A tryptophan in a surface loop is the most distinctive residue of this site on the target, a bacterial CULT domain-containing protein. Nearby lie a strand rich in aromatic side chains and a turn containing a proline. Every structure and binding effect described here is a computer prediction, with nothing measured.

Target sequence: MLFVQPGLLPEETQKTEDKQQEKPSPTRYVCANCHTPVSDASCLLVIQGDSPNHYFANPDGLLFEILTFSWCQNLRDGSPSVWKDTWFAGYAWTVQYCSGCQIHMGWRYDGSTEPTRFYGIVRERLIEIEEKPD

Starting design, a 92-residue minibinder: MRRYLRIKVREGDKTIYQPAVIEGDELRIPNPLNSPSAVSLSLREVAELGREASSLEFDSIEEYLRYLREMRDEGYEAFSKLIEIWERVRRR

Predicted structure:
């Protein structure tokens, strides 16, 4: 063994004191019917309200709890973008279905002001998955 | 001309919104579901709701229902539809 080439990749000297990330993963939100991943708590968004939770009364007297996210995955468009009857002023809605099982999940909202896009998901269509082993 | 309005009703730790859209001479309650269940009120009734609702917030469903019943009792019969809606909301 002629050389020890410590300079190439001396992992001992590269043992950094990186910030340890023992933070738990954000609570995940999955489709209540098929458990396809949809979003997580780090994507919860406060928009036109005091929290990501919104309660809307519709003309049939039904109370809808809507959870708003800046980002969602595994959703499929189910309508054109429509302005009529929006619950969020300044945003057009597009129906969203779960890509895994095709149930109605809520709406994608698109507008010209920031944020230009967000999602409103019917809370009953989501299940929270806690990542802690407790 | 299209104008968006929200009525804010507190109930316990929840804040419940009744969005409303004024378009032409009607007020519509939005329903972005698959159902075409939009409620329309005449312009006269919109003017009264808008005048009173410029205060915009109610501290309970019961307070809002009391306001709606007072308006109906003053002769604004279309408010009966709003009463019907919010009695269903309360029953949940």
């Amino acid at each position: 063994m002629l050389f020890v080439q410590p300079g190439l990749l001396p992992e001992e000297t590269q043992k950094t004191e990186d910030k340890q990330q023992e933070k738990p993963s954000p609570t995940r939100y999955v489709c209540a019917n098929c458990h396809t991943p949809v979003s997580d708590a780090s994507c919860l968004l406060v928009i036109q309200g005091d929290s990501p939770n919104h309660y809307f009364a519709n003309p049939d007297g039904l109370l809808f709890e809507i959870l708003t996210f800046s980002w969602c995955q595994n959703l499929r468009d189910g309508s054109p973008s429509v302005w009529k009857d929006t619950w969020f002023a300044g945003y057009a809605w597009t129906v969203q279905y779960c890509s895994g099982c095709q149930i109605h999940m809520g709406w994608r909202y698109d507008g010209s002001t920031e944020p230009t896009r967000f999602y409103g998901i019917v809370r009953e269509r989501l299940i929270e998955i806690e990542e802690k082993p407790d | 001309m299209r104008r968006y309005l929200r009525i804010k009703v507190r109930e316990g730790d929840k804040t419940i919104y009744q969005p409303a859209v004024i378009e032409g001479d009607e007020l519509r309650i939005p329903n972005p579901l698959n159902s075409p269940s939009a409620v329309s009120l005449s312009l006269r009734e919109v003017a009264e709701l808008g005048r009173e609702a410029s205060s915009l917030e109610f501290d309970s469903i019961e307070e809002y229902l009391r306001y709606l019943r007072e308006m109906r009792d003053e002769g604004y019969e279309a408010f009966s539809k709003l009463i019907e809606i919010w009695e269903r909301v309360r029953r949940r």

The binder's second strand pairs with the target backbone at Y55 and A57. One of its loops covers the tryptophan, target W87, and its third helix lies against target P59 and G61. All mutations are in the binder, and each candidate is compared with the parent sequence, the best design so far.

## Candidate 1

For P19E/P30Y, predicted binding to the target is much lower. In the parent sequence, binder P19 rests on target F56 and W87, while binder P30 packs against target D85 and W87 and forms a backbone hydrogen bond to W87. The candidate cannot be placed reliably. A charge and a bulky ring may fit poorly around the tryptophan.

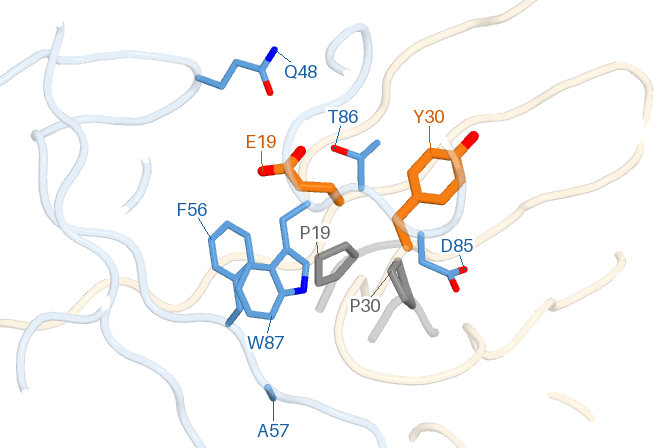
P30Y and P19E near target F56, D85 and W87, with old side chains gray, new ones orange and target residues blue. The close-ups each come from a single predicted structure, whose polar contacts are dashed; the text follows the consensus of the predictions, so the two can differ.

## Candidate 2

For binding to the target, S35R/A53V is predicted to be beneficial. Neither binder position, 35 in a loop or 53 in the first helix, touches the target consistently before or after, so contacts do not explain the gain. Both mutations enter the parent sequence.

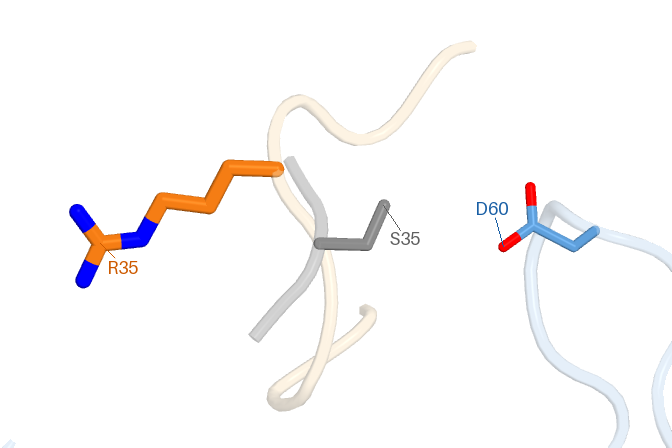
S35R with target D60.

## Candidate 3

With T15V/N31R/L43R present, the binder's hold is expected to loosen sharply. Binder R31 keeps the asparagine's contact with target P59 and adds a salt bridge to D60, but binder L33 loses target F64 and W107. Position 15 only grazes the target, and 43 stays clear. The new ion pair may not repay the lost aromatic packing.

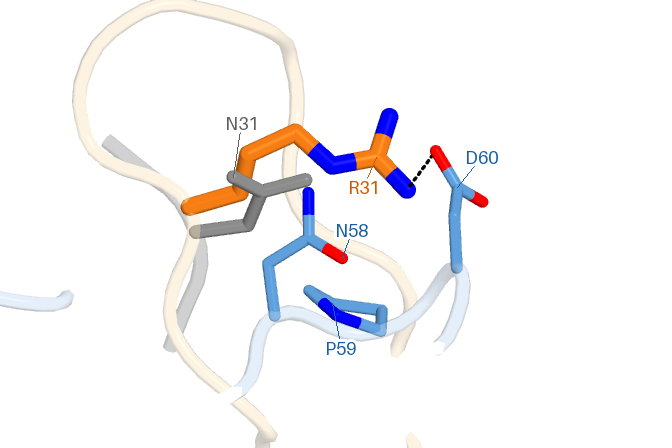
N31R with target N58, P59 and D60.

## Candidate 4

Against the target, the R28Y/I29K form is predicted to perform far worse than the parent sequence. No dependable binding mode emerges. In the third strand, binder R28 forms a salt bridge with target D85 despite the like charge of nearby K84, and binder I29 packs against target P59. Removing the ion pair or charging a nonpolar contact could each be responsible.

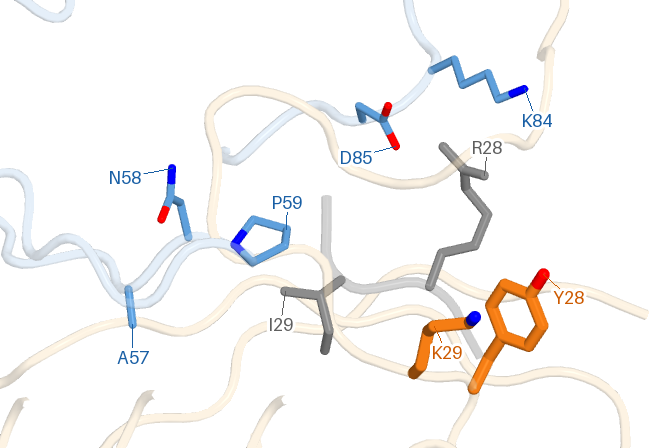
R28Y and I29K laid onto the earlier design's pose, with target P59, K84 and D85.

## Candidate 5

P19V/P30V: a worse binder by prediction. The valines retain the prolines' packing partners, but position 30 loses its hydrogen bond to target W87. Binder R6 also leaves target F56 and binder P32 leaves target W93, although binder R88 gains a hydrogen bond to the target D60 backbone. The prolines may shape the backbone as well as fill space.

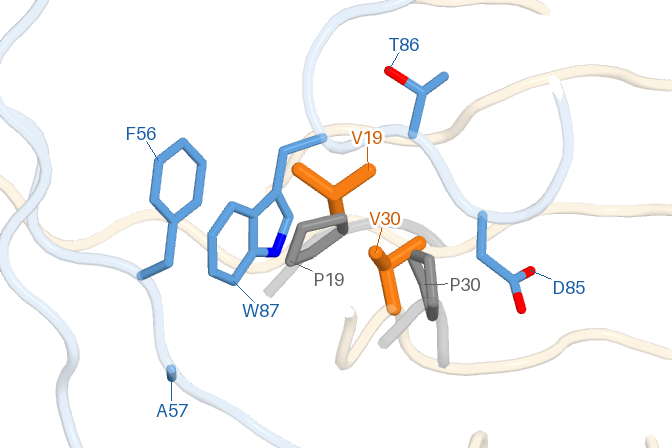
P30V and P19V with target F56, D85 and W87.

## Candidate 6

Applied to the parent sequence, K14L/I85E strongly disfavors modelled binding. Ordinarily binder K14 lies against target Y55, and binder I85, in the third helix, against target P59. The candidate's placement is too uncertain to assign contacts. A carboxylate is a poor partner for a proline ring, though K14L may share the cost.

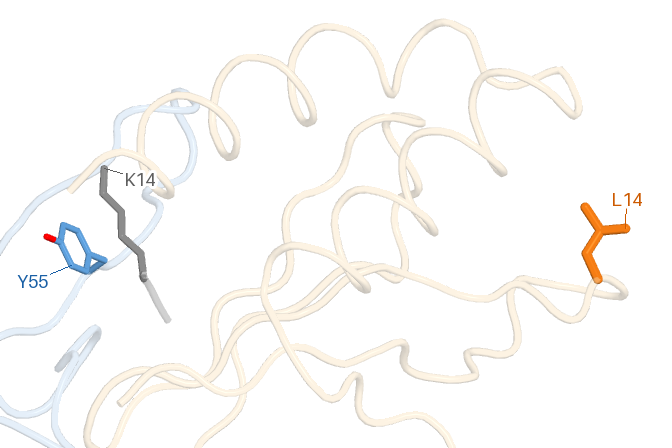
K14L laid onto the earlier design's pose, with target Y55.

## Candidate 7

For P19L/R88Q, computed binding is much lower. Binder L19 keeps target W87 but loses F56, as does binder R6. Binder Q88 settles on target G61, which the arginine only brushes. The larger leucine may disturb the fit around F56.

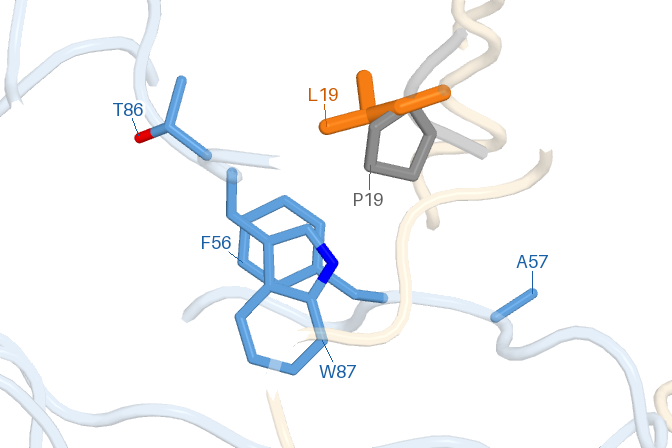
P19L with target F56 and W87.

## Candidate 8

Y4W/R88M is predicted to be very harmful to binding. Binder Y4, in the first strand, hydrogen-bonds to the target W83 backbone and packs on T86 and A89. Tryptophan lacks the hydroxyl and keeps only A89. Binder M88 rests on target G61. The lost tyrosine contacts are a plausible cause, but both candidates that replace R88 fare badly.

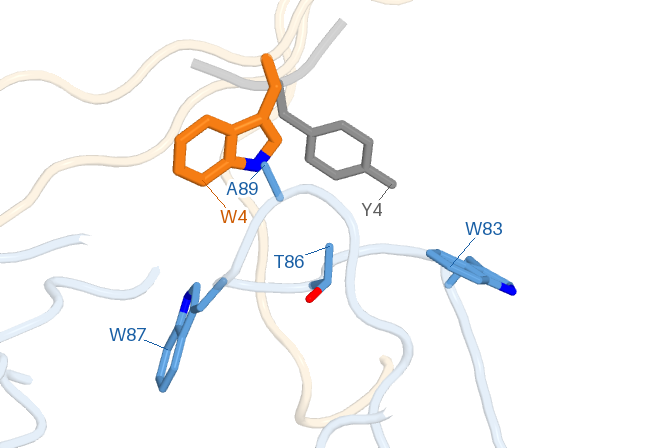
Y4W with target W83, T86 and A89.

## Candidate 9

With A20L/L33A/V89I present, the binder's hold is expected to tighten. Binder V89 reaches only target G61, whereas isoleucine, one carbon larger, also reaches A57 and L63. This broader nonpolar contact may outweigh L33A, which gives up target F64 and barely reaches H104 and W107. Position 20 makes no lasting contact. All three mutations are carried forward.

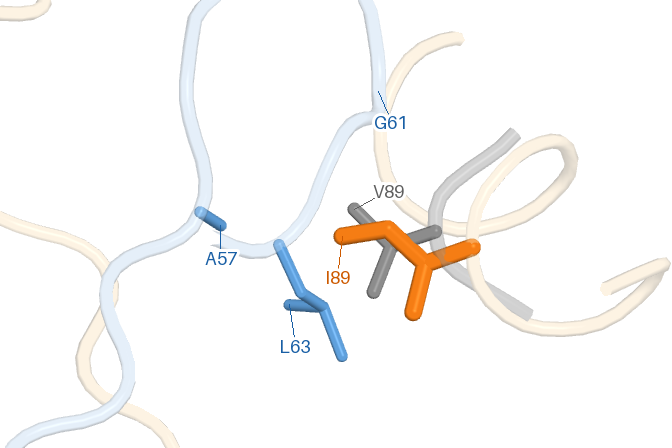
V89I with target A57, G61 and L63.

## Candidate 10

The I29L/I89M form is predicted to perform worse than the parent sequence. Binder M89 retains target A57, G61 and L63, but binder L29 now only skims target P59. Isoleucine's branching may position the contact better at 29, or methionine's flexibility may carry a cost at 89.

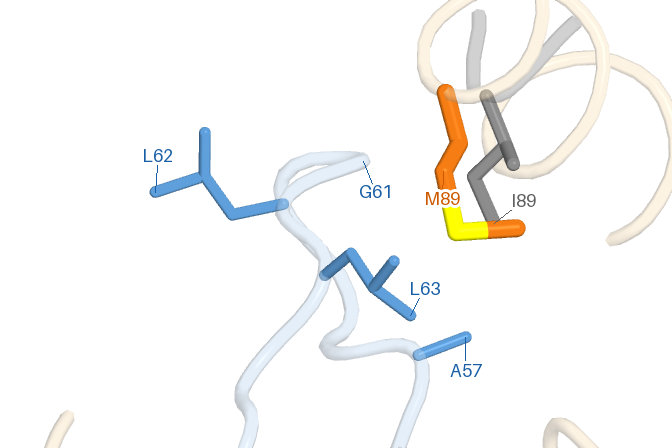
I89M with target A57, G61 and L63.

## Candidate 11

P30Y/K81F: a much worse binder in the model. Binder Y30 still packs on target D85 and W87, but without the backbone hydrogen bond. Position 81 loses its faint contact with target P59, binder R6 leaves target F56, and binder R88 leaves target G61. As with valine, the loop may sit differently without its proline.

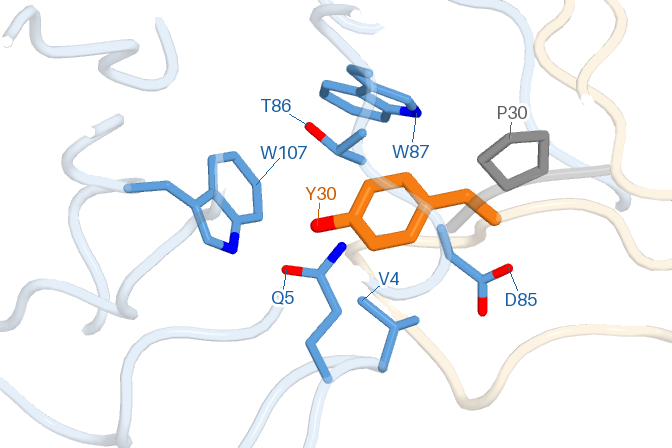
P30Y with target D85, T86, W87 and W107.

## Candidate 12

Applied to the parent sequence, P19K/S37I strongly disfavors predicted binding. Binder K19 trades packing on target F56 and W87 for a hydrogen bond to the T86 backbone. Binder R6 loses target Q48 and F56, and binder Y4 loses target T86. Position 37 keeps target P59. A long, charged side chain at 19 probably unsettles this aromatic patch.

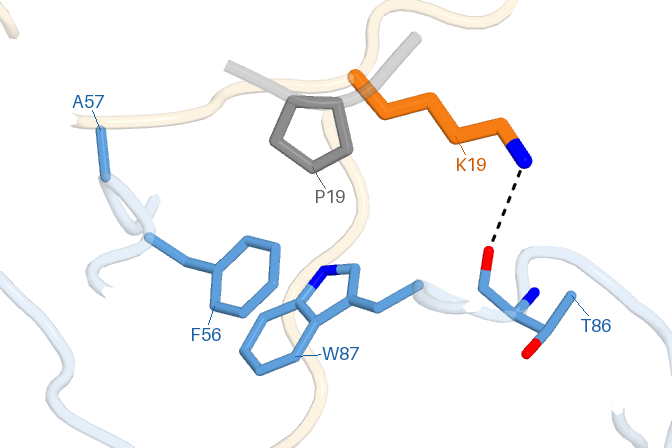
P19K with target F56, T86 and W87.

## Candidate 13

For K14M/R28Q, predicted binding is lower. Methionine lies on target Y55 as lysine does, but neutral glutamine loses the salt bridge to target D85. Binder N31 gains a backbone hydrogen bond to that aspartate, apparently too little to compensate.

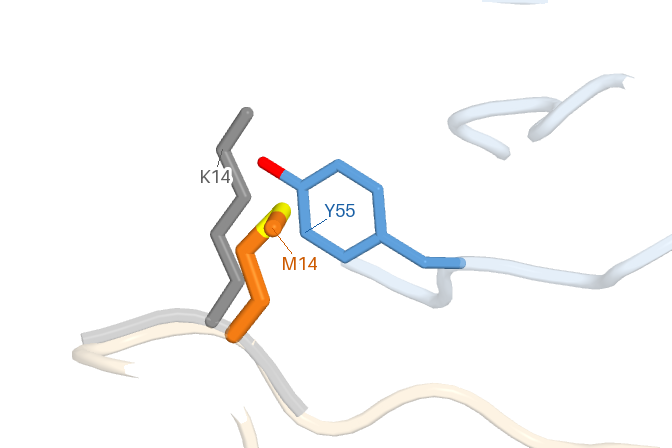
K14M with target Y55.

## Candidate 14

K8D/Y17Q/R35W is computed to be harmful to binding. Binder Q17 keeps the strand pairing and its contact with target F56, and adds hydrogen bonds to target Q48 and H54. Binder W35 gains target V82 and W93. However, K8D removes a salt bridge to target D50, which binder R10 takes up, and binder R6 loses target Q48, F56 and W87. Glutamine may displace R6, making the new contacts a poor exchange.

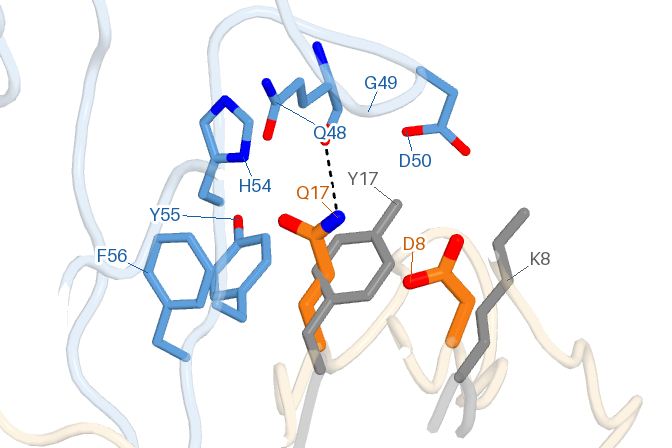
Y17Q and K8D with target Q48, D50, H54 and F56.

## Candidate 15

With R6N/K14E present, the binder's hold is expected to loosen greatly. Binder R6 hydrogen-bonds to the backbones of target Q48 and W87 while lying across F56. The shorter asparagine keeps none of this, and the binder shifts position. Binder E14 still meets target Y55, which points to R6N, though the charge reversal may also matter.

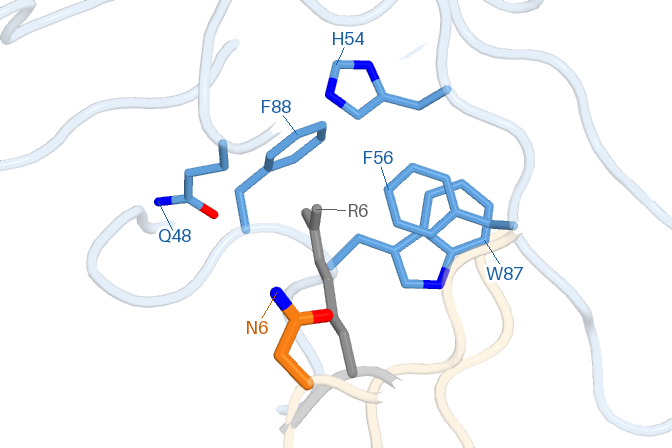
R6N with target Q48, F56 and W87.

## Candidate 16

The S37A/E74R form is predicted to perform better than the parent sequence. Binder A37, in the fourth strand, packs on target P59 as serine does, and a methyl group may suit that ring better than a hydroxyl. Position 74, in the second helix, stays off the target, so the contacts leave the cause open. Both mutations are kept.

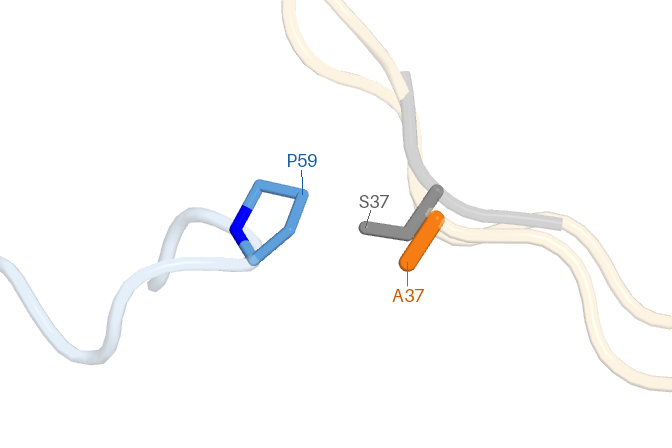
S37A with target P59.

## Candidate 17

P30L/E52R: a worse predicted binder. Binder L30 packs on target D85 and W87 but loses the backbone hydrogen bond. Binder P32 exchanges target W93 and W107 for F64, binder P36 leaves target D85, and binder N31 gains target N58. Position 52 makes no steady contact, so a rearranged loop is the likelier cause.

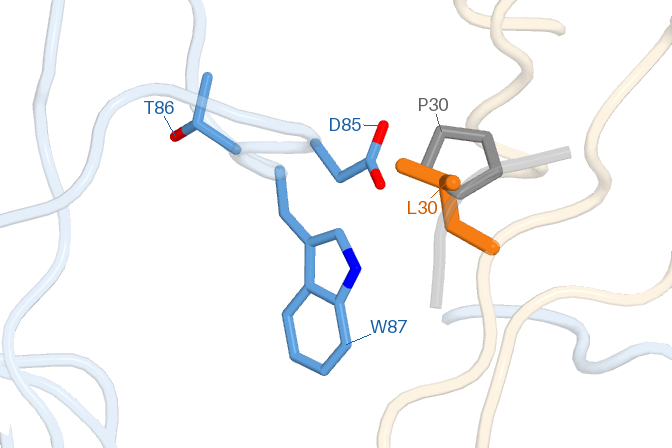
P30L with target D85, T86 and W87.

## What the predictions favor

Candidate 16 is the best design overall, carrying A20L/L33A/S35R/S37A/A53V/E74R/V89I. It is predicted to bind far better than the starting design, with a confidently modelled interface.

Final sequence: MRRYLRIKVREGDKTIYQPLVIEGDELRIPNPANRPAAVSLSLREVAELGREVSSLEFDSIEEYLRYLREMRDRGYEAFSKLIEIWERIRRR

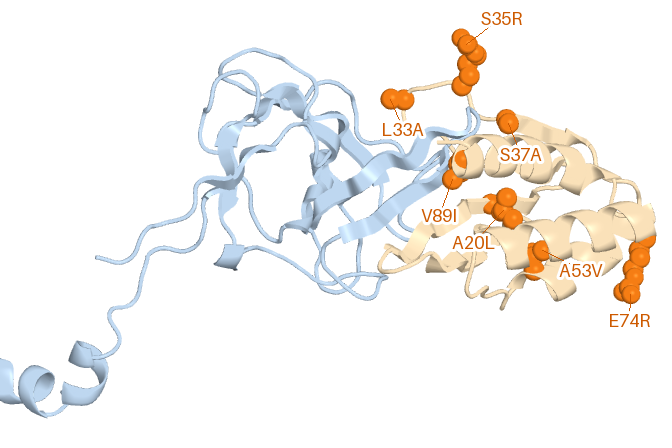
The whole final complex, with the target pale blue, the binder pale orange and side chains that differ from the start as orange spheres.

Since mutations always arrive in groups, preferences at single positions are inferences. Around target F56 and W87, the predictions favor prolines at binder 19 and 30 and an arginine at 6 that reaches the backbones of target Q48 and W87. Binder P32 covers target W87, W93 and W107, Y4 lies on target T86 and A89, and Y17 supplies the strand pairing, flanked by K14 and I16 on target Y55.

Around target P59, the favored side chains are mostly nonpolar: isoleucine at binder 29 and 85 and alanine at 37, with isoleucine at 89 spanning target A57, G61 and L63. Positive residues at binder 8 and 28 complement target D50 and D85.

The predictions argue against replacing P19 or P30, shortening R6, removing the charge at 28, or putting charges at 29 and 85. They also caution against adding hydrogen bonds or salt bridges at the expense of existing packing on the target's aromatic rings.